# Substitutions in a minibinder against a DUF35 protein

The target was a DUF35 domain-containing protein from Alphaproteobacteria.

Target sequence: MIDIPRPPDNDINRPHWEAAAQGKLLVQRCASCGNTRFPAMSACPRCHSAESSWIECGGRGTIESFCIFHKAYWPGLKAAIPYTVLQVALPEGLSIITNLAGMSGHAPRIGATVEAVFEKVADDLVLVRFKELPEEDLAHEN

Starting binder sequence: GYVTVRLRSGDLVTIYLDLSRDRYFAAIVDFFPVLIIRREGNRLYVTDVDDDEPVVVDVDDFEQ

In silico complex, binder last:
């Protein structure tokens, strides 16, 4: 039984999905103006170029905003309520929207540093999610 | 700031935004847009994917 919607087979985001299965976060970058984006689009939303490449992100970002949901939009979410959806700013120049790791429902701190984790949600699907880094770990970087 | 919104289904969502910056936020669960939040002036329009009409929230109701 499929309790969760799936991307279509010919999804323009296939390189993202394949990279996530390998523990890598890939996003599109416009070949003309350099704009970075996810989800993928056939044309750049900034300059309308059809030329792009996929770039690998470092996997760290900053929480800009979030929502905590007490609603299950499909049956598979009932066990996960409450769950938190983040807007994460990446140093590569874009924001990505996805869940806290483990479908956790706590309130993180806006401005907190997060790290990508790659979570298998079905036999053939790995999603990129984010978890907070402890402040202790942040003090030892750079 | 933040606000807790009761969707038309009766379910709650708590929204945390930087009101000085954010005019639009599309909440996506597992790559599926489920909630769109759009600011116009002193109002937030919170549209659930399951609803035909938004729930309106006054920006002044946000807690700090």
């Amino acid at each position: 039984m499929i309790d969760i919607p799936r991307p279509p087979d010919n999804d323009i985001n296939r390189p993202h999905w394949e990279a996530a299965a390998q523990g890598k976060l890939l996003v599109q970058r416009c070949a003309s103006c350099g704009n970075t984006r996810f989800p993928a689009m056939s044309a750049c939303p900034r300059c309308h170029s059809a030329e792009s490449s996929w770039i690998e992100c470092g996997g760290r970002g900053t929480i800009e905003s979030f929502c905590i949901f007490h609603k299950a939009y499909w049956p598979g979410l009932k066990a996960a309520i409450p769950y938190t959806v983040l807007q994460v700013a990446l140093p590569e120049g874009l924001s990505i929207i996805t869940n806290l790791a483990g479908m956790s429902g706590h309130a993180p701190r806006i401005g907190a540093t997060v790290e990508a984790v790659f979570e298998k949600v079905a036999d053939d699907l790995v999603l990129v999610r984010f978890k907070e880094l402890p402040e202790e770990d942040l003090a030892h970087e750079n | 700031g933040y606000v807790t919104v009761r969707l038309r289904s009766g379910d709650l969502v708590t929204i945390y935004l930087d009101l000085s910056r954010d005019r639009y936020f599309a909440a996506i669960v597992d790559f599926f847009p489920v909630l769109i939040i759009r600011r116009e002036g002193n109002r937030l329009y919170v549209t659930d994917v399951d609803d035909d009409e938004p729930v309106v929230v006054d920006v002044d109701d946000f807690e700090q």

All structures and binding effects described here are computational predictions, not experimental measurements.

## 1. Glutamate in place of Asp30

Relative to the starting binder, which served as the working design, glutamate in place of Asp30 did not appreciably alter the predicted association. The longer loop residue reached target Trp74, but otherwise did what aspartate had done, resting against target Leu127 and forming a salt bridge with Arg129. Asp30 stayed.

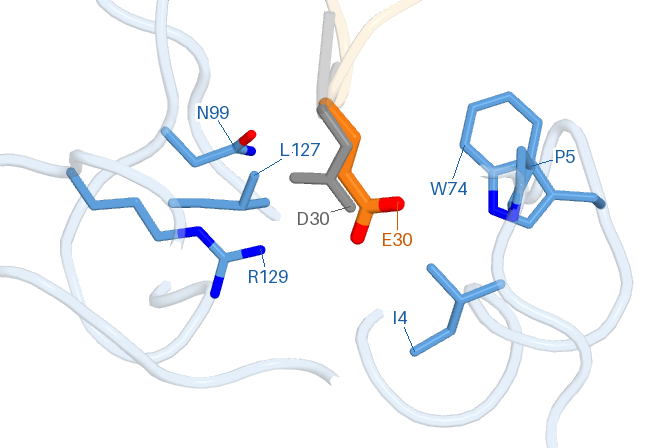
Glutamate in place of binder Asp30 near target Trp74, Leu127 and Arg129, with the old side chain gray, the new one orange and target residues blue. These views use one predicted model apiece and draw its polar contacts as dashes; the text follows the consensus of the predictions, so the two can differ.

## 2. Phenylalanine in place of Tyr16

With phenylalanine in place of Tyr16, the mutant was predicted to bind about as well as the working design. Both residues, on the binder's second strand, made backbone hydrogen bonds with target Phe66 and lay against Phe66 and Ile68. The hydroxyl seemed dispensable, but tyrosine was retained.

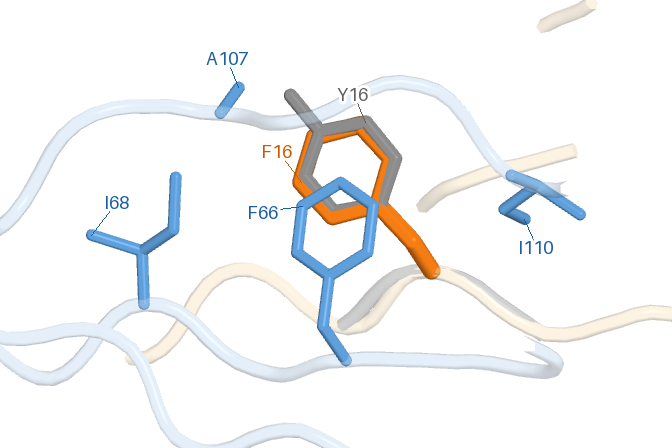
Phenylalanine in place of binder Tyr16, with target Phe66 and Ile68.

## 3. Isoleucine in place of Val13, glutamine in place of Val29

Introducing isoleucine in place of Val13 and glutamine in place of Val29 left predicted binding essentially unchanged. Binder strand position 13 still touched target Phe69. In the loop, Gln29 traded valine's contacts with target Trp74, Leu77 and Tyr83 for a hydrogen bond to Asn99, perhaps an even exchange. Neither substitution was kept.

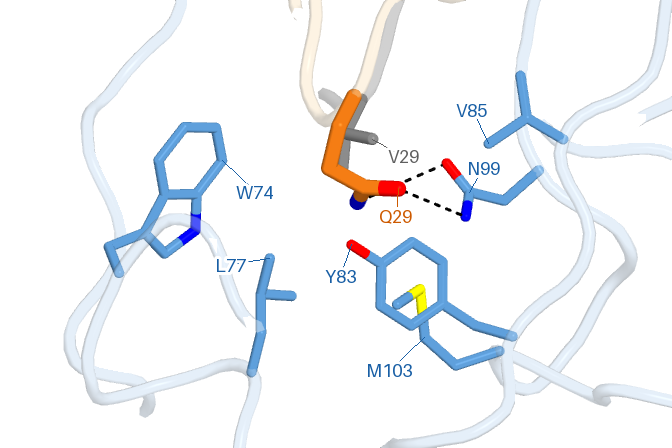
Glutamine in place of binder Val29, with target Trp74, Leu77, Tyr83 and Asn99.

## 4. Asparagine in place of Asp30, glutamate in place of Phe31

Asparagine in place of Asp30 with glutamate in place of Phe31 was predicted to benefit binding, and this mutant became the working design. Binder Asn30 gave up target Leu127 and Arg129, instead touching Ile4 and hydrogen-bonding to the Pro5 backbone. Binder Glu31 kept target Trp17 but exchanged His16 and Leu127 for Pro7 and Phe38. Binder Val34 also gained a hydrogen bond from its backbone to target Tyr73.

The loop may have fitted better against the target's proline-rich N-terminal segment, though neither substitution could be credited alone.

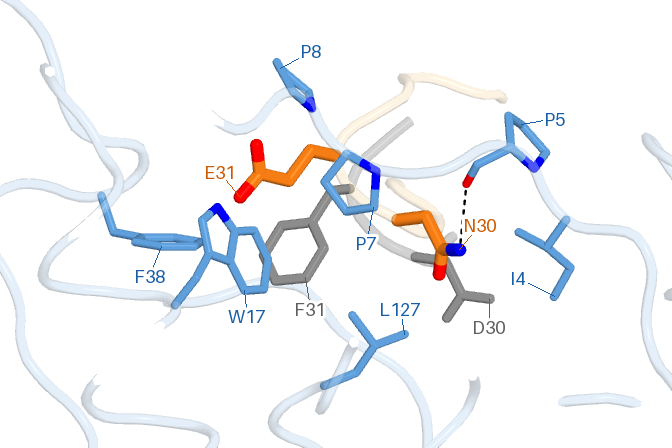
Asparagine and glutamate in place of binder Asp30 and Phe31, with target Ile4, Pro5, Pro7, Trp17 and Phe38.

## 5. Serine in place of Ile15, proline in place of Phe25

For serine in place of Ile15 with proline in place of Phe25, the predicted verdict was much worse. The mutant could not be placed reliably on the target and was discarded. Binder Ile15 had touched target Cys67 from the second strand, while loop residue Phe25 had covered Ser65, Phe66, Cys67, Leu86, Gln87 and Ile97. Shrinking both side chains probably removed too much nonpolar surface, and proline may also have distorted the loop.

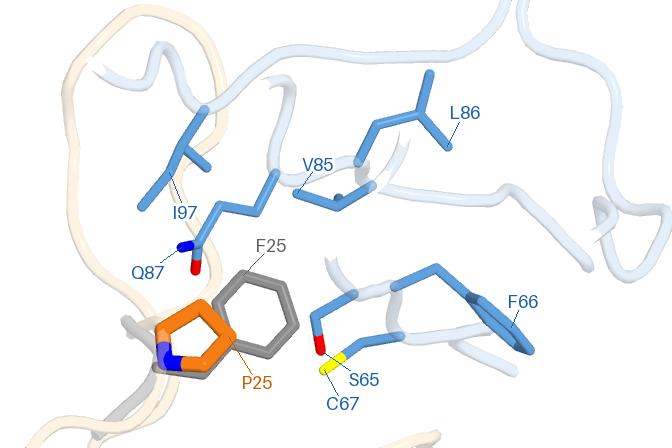
Proline in place of binder Phe25, with target Phe66, Cys67, Gln87 and Ile97.

## 6. Tyrosine in place of Ile28, glycine in place of Glu31

Relative to the working design, tyrosine in place of Ile28 with glycine in place of Glu31 weakened the modelled association. Binder Tyr28 touched target Ile97, as isoleucine had, so its bulk found no new partner. Binder Gly31, lacking a side chain, lost target Pro7, Trp17 and Phe38, a plausible source of the decline. Both were dropped.

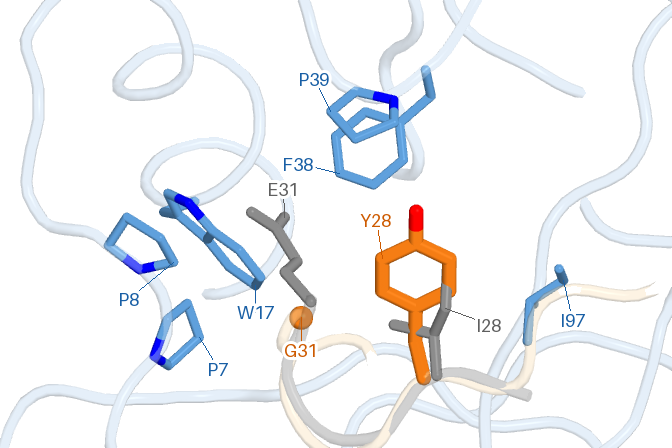
Tyrosine and glycine in place of binder Ile28 and Glu31, with target Pro7, Trp17, Phe38 and Ile97.

## 7. Leucine in place of Val34

With leucine in place of Val34, the mutant was predicted to bind better and became the working design. This loop position kept target Tyr73 and Trp74 but lost Phe69 and its backbone hydrogen bond to Tyr73. Binder Glu31 meanwhile exchanged target Trp17 for Pro8. Leucine's longer reach may have suited the aromatic rings, although the contacts alone did not explain the gain.

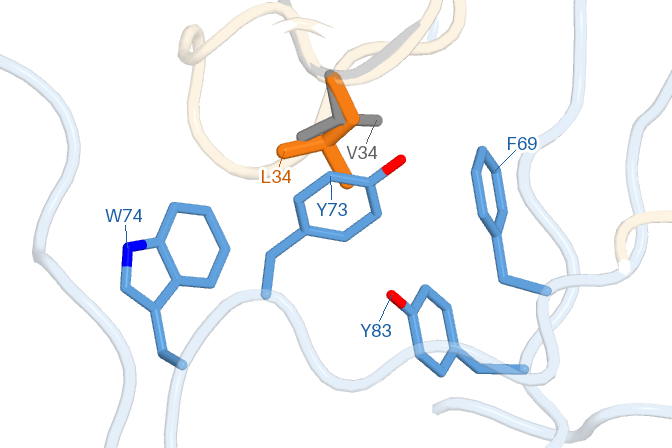
Leucine in place of binder Val34, with target Phe69, Tyr73 and Trp74.

## 8. Valine in place of Asn30, phenylalanine in place of Leu35

Introducing valine in place of Asn30 and phenylalanine in place of Leu35 weakened predicted binding, so neither was kept. Binder Val30 still touched target Pro7, but its nonpolar side chain could not hydrogen-bond to the Pro5 backbone. On the binder's third strand, Phe35 met target Phe69 just as leucine had. Binder Ala27 and Ile28 lost target Val85 and Ile97, suggesting that the loop had been disturbed.

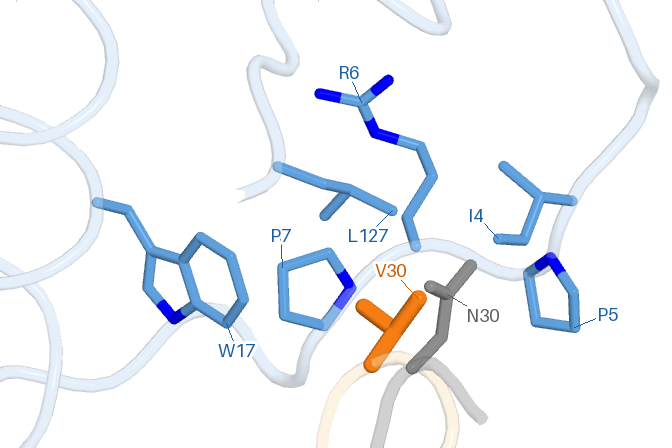
Valine in place of binder Asn30, with target Pro5 and Pro7.

## 9. Glycine in place of Asn30, valine in place of Leu35

Glycine in place of Asn30 with valine in place of Leu35 was predicted to be highly detrimental, and the mutant was dropped. Binder Gly30 lost the hydrogen bond to target Pro5 and only grazed Pro7. Binder Val35 still reached target Phe69, but Phe25 lost target Phe66. A loop left more flexible and less well anchored could have been responsible.

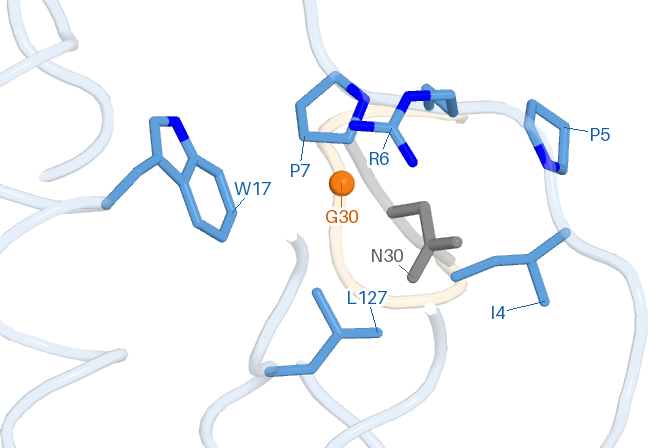
Glycine in place of binder Asn30, with target Pro5 and Pro7.

## 10. Leucine in place of Asp18, phenylalanine in place of Leu35

For leucine in place of Asp18 with phenylalanine in place of Leu35, the predicted call was much worse, and both were discarded. Binder Asp18, in a loop, had scarcely met the target, whereas leucine touched target Ile110 and hydrogen-bonded through its backbone to Glu64 and Ser65.

Binder Phe35 kept target Phe69, but Ala27 and Ile28 lost target Val85 and Ile97, as in mutant 8. That recurrence suggested the larger ring displaced the loop, although Phe35 was never tested alone.

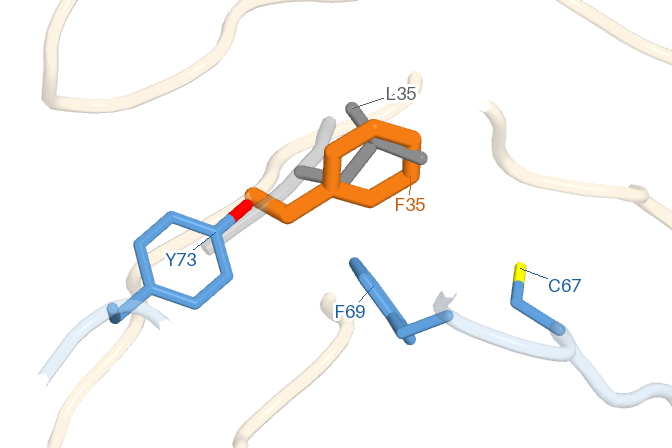
Phenylalanine in place of binder Leu35, with target Cys67, Phe69 and Tyr73.

## 11. Aspartate in place of Leu7, lysine in place of Arg21

Relative to the working design, aspartate in place of Leu7 with lysine in place of Arg21 greatly weakened the computed association. On the binder's first strand, Leu7 had only brushed target Lys71 and Tyr73, and aspartate formed a salt bridge with Lys71. Loop residue Lys21, however, lost arginine's salt bridge to target Glu64. That loss, or a charge replacing a leucine that supported the binder's fold, may have outweighed the new pairing. Neither was kept.

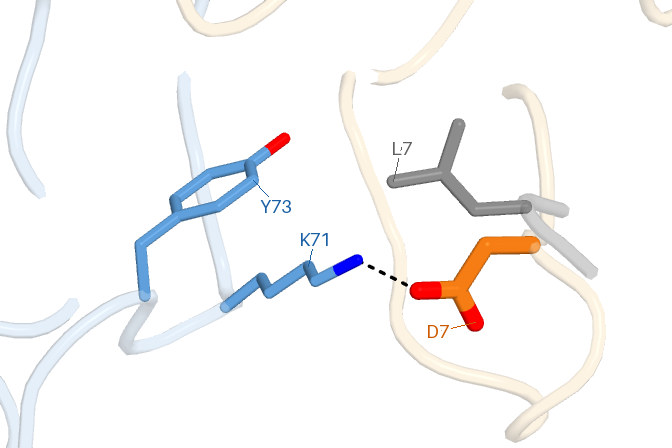
Aspartate in place of binder Leu7, with target Lys71 and Tyr73.

## 12. Glutamine in place of Ser9, tyrosine in place of Thr14

With glutamine in place of Ser9 and tyrosine in place of Thr14, the mutant was predicted to bind worse and was set aside. Binder loop residue Gln9 gained a hydrogen bond to target Lys71. Binder Tyr14 preserved the strand's backbone pairing with target Ile68 and laid its ring against Ile68 and His70. Binder Leu12 lost its side-chain contact with His70, so the ring may have crowded out a neighbor.

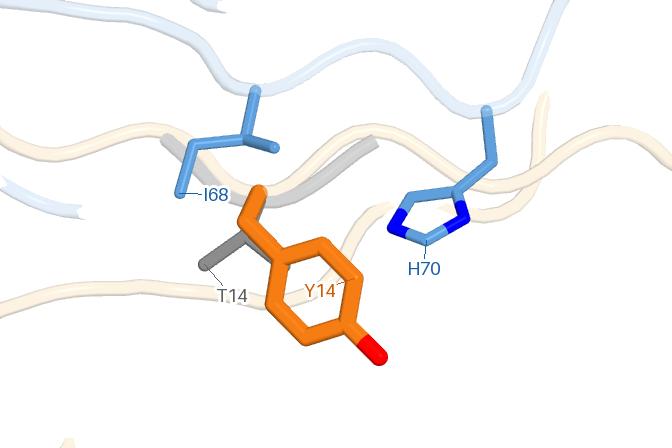
Tyrosine in place of binder Thr14, with target Ile68 and His70.

## 13. Proline in place of Ala27, alanine in place of Ile28

Introducing proline in place of Ala27 and alanine in place of Ile28 improved predicted binding, and both entered the working design. Binder Pro27 kept target Phe69 and Val85 and added Cys67, while Ala28 largely withdrew from target Ile97. Further along the loop, binder Glu31 exchanged target Pro7 for Pro39, and Phe32 gained target Pro8. Proline's ring may have filled a hydrophobic patch while stiffening the loop, though its effect was not separated from alanine's.

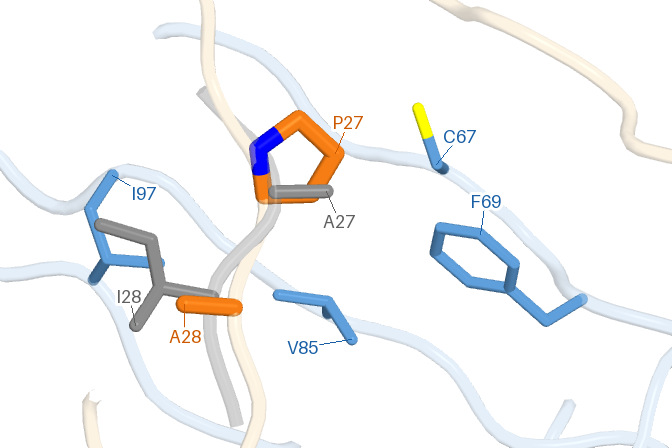
Proline and alanine in place of binder Ala27 and Ile28, with target Cys67, Phe69, Val85 and Ile97.

## 14. Threonine in place of Ser9

Threonine in place of Ser9 was predicted to be roughly neutral. Both small polar residues only skimmed target Lys71, so the extra methyl group probably had little to engage. Binder Arg21 lost a hydrogen bond to the target Glu64 backbone without evident cost. Serine stayed.

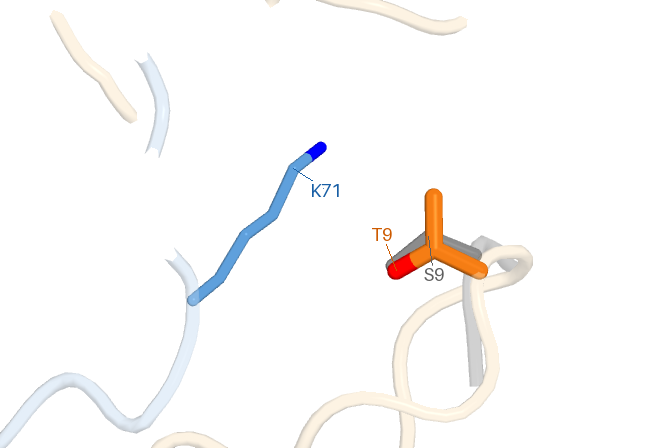
Threonine in place of binder Ser9, with target Lys71.

## 15. Glutamine in place of Phe25, arginine in place of Asn30

For glutamine in place of Phe25 with arginine in place of Asn30, the predicted result was much worse, and the mutant was dropped. The binder shifted on the target, and Gln25 held none of phenylalanine's contacts. Binder Arg30 left target Pro5 and Pro7 to hydrogen-bond with Gln87. The loop had apparently lost both a hydrophobic and a polar anchor.

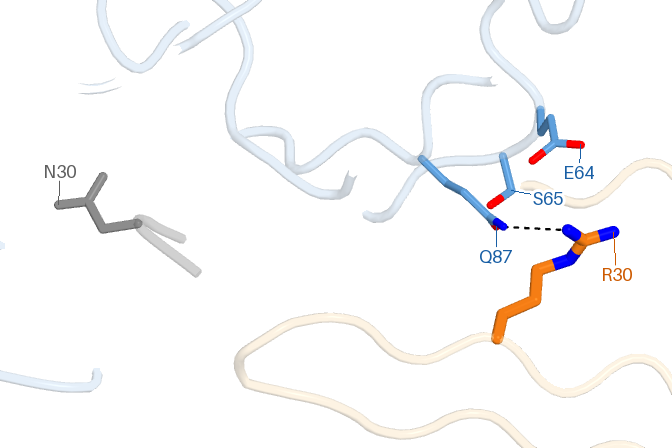
Arginine in place of binder Asn30, with the old binder laid onto the new pose beside target Glu64, Ser65 and Gln87.

## 16. Serine in place of Ala28, aspartate in place of Asn30

Relative to the working design, serine in place of Ala28 with aspartate in place of Asn30 weakened the predicted association. Binder Ser28, like alanine, hardly engaged target Val85 and Ile97. Binder Asp30 kept target Pro7 but lost the Pro5 hydrogen bond, and Glu31 lost target Pro39. Proline's backbone offers only an acceptor, so asparagine's amide can donate to it while a carboxylate cannot. This plausibly explained the decline, and neither substitution was kept.

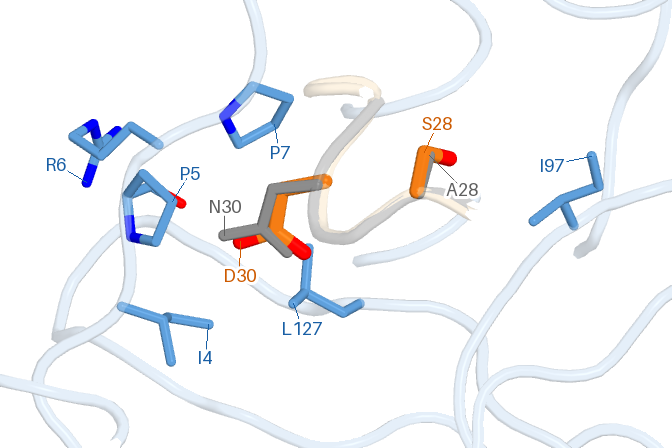
Serine and aspartate in place of binder Ala28 and Asn30, with target Pro5, Pro7 and Ile97.

## 17. Valine in place of Ala26, glutamate in place of Pro27

With valine in place of Ala26 and glutamate in place of Pro27, the mutant was predicted to bind much worse and was discarded. Binder Val26 stayed at the margin of target Gln87 and Ile97. Binder Glu27 kept target Cys67, Phe69 and Val85, but set a charge against this nonpolar patch, probably at a desolvation cost. Neighboring binder Phe25 also lost target Phe66 and Cys67.

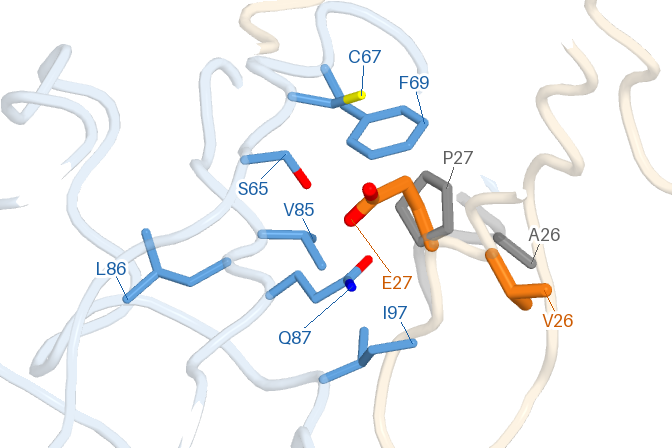
Valine and glutamate in place of binder Ala26 and Pro27, with target Cys67, Phe69, Val85 and Ile97.

## What the predictions favored

The best design was mutant 13, carrying Pro27, Ala28, Asn30, Glu31 and Leu34. It had a confidently modelled interface and was predicted to bind far better than the starting binder.

Final binder sequence: GYVTVRLRSGDLVTIYLDLSRDRYFAPAVNEFPLLIIRREGNRLYVTDVDDDEPVVVDVDDFEQ

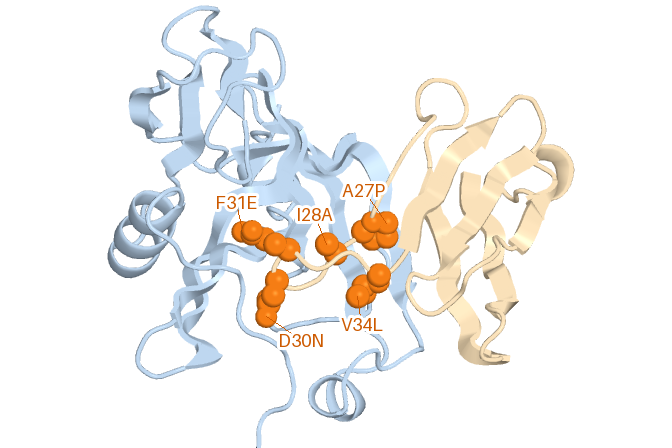
The final complex, with the target pale blue, the binder pale orange and side chains that differ from the start as orange spheres.

The predictions favored a binder strand paired through the backbones of Leu12, Thr14 and Tyr16 with target His70, Ile68 and Phe66, with nonpolar side chains at positions 13 and 15. Binder Asp48 and Asp50, never varied, formed salt bridges with target Lys71, while Arg21 engaged target Glu64.

In the binder's long loop, they favored an aromatic residue at 25 over target Phe66, Cys67 and Ile97, and proline at 27 against target Phe69 and Val85, followed by a small residue at 28. Asparagine at 30 supplied a donor for the target Pro5 backbone, while binder Glu31 and Phe32 lay along the target's prolines. Leucine suited position 34, against target Tyr73 and Trp74, and position 35, against target Phe69.

The predictions argued against losing the ring at binder position 25, placing a charge at 27, removing the amide at 30, using glycine at 31, or adding aromatic bulk at 14 or 35. These cautions remained inferences, since each came from paired substitutions. A new hydrogen bond or salt bridge often failed to improve predicted binding when existing contacts were lost alongside it.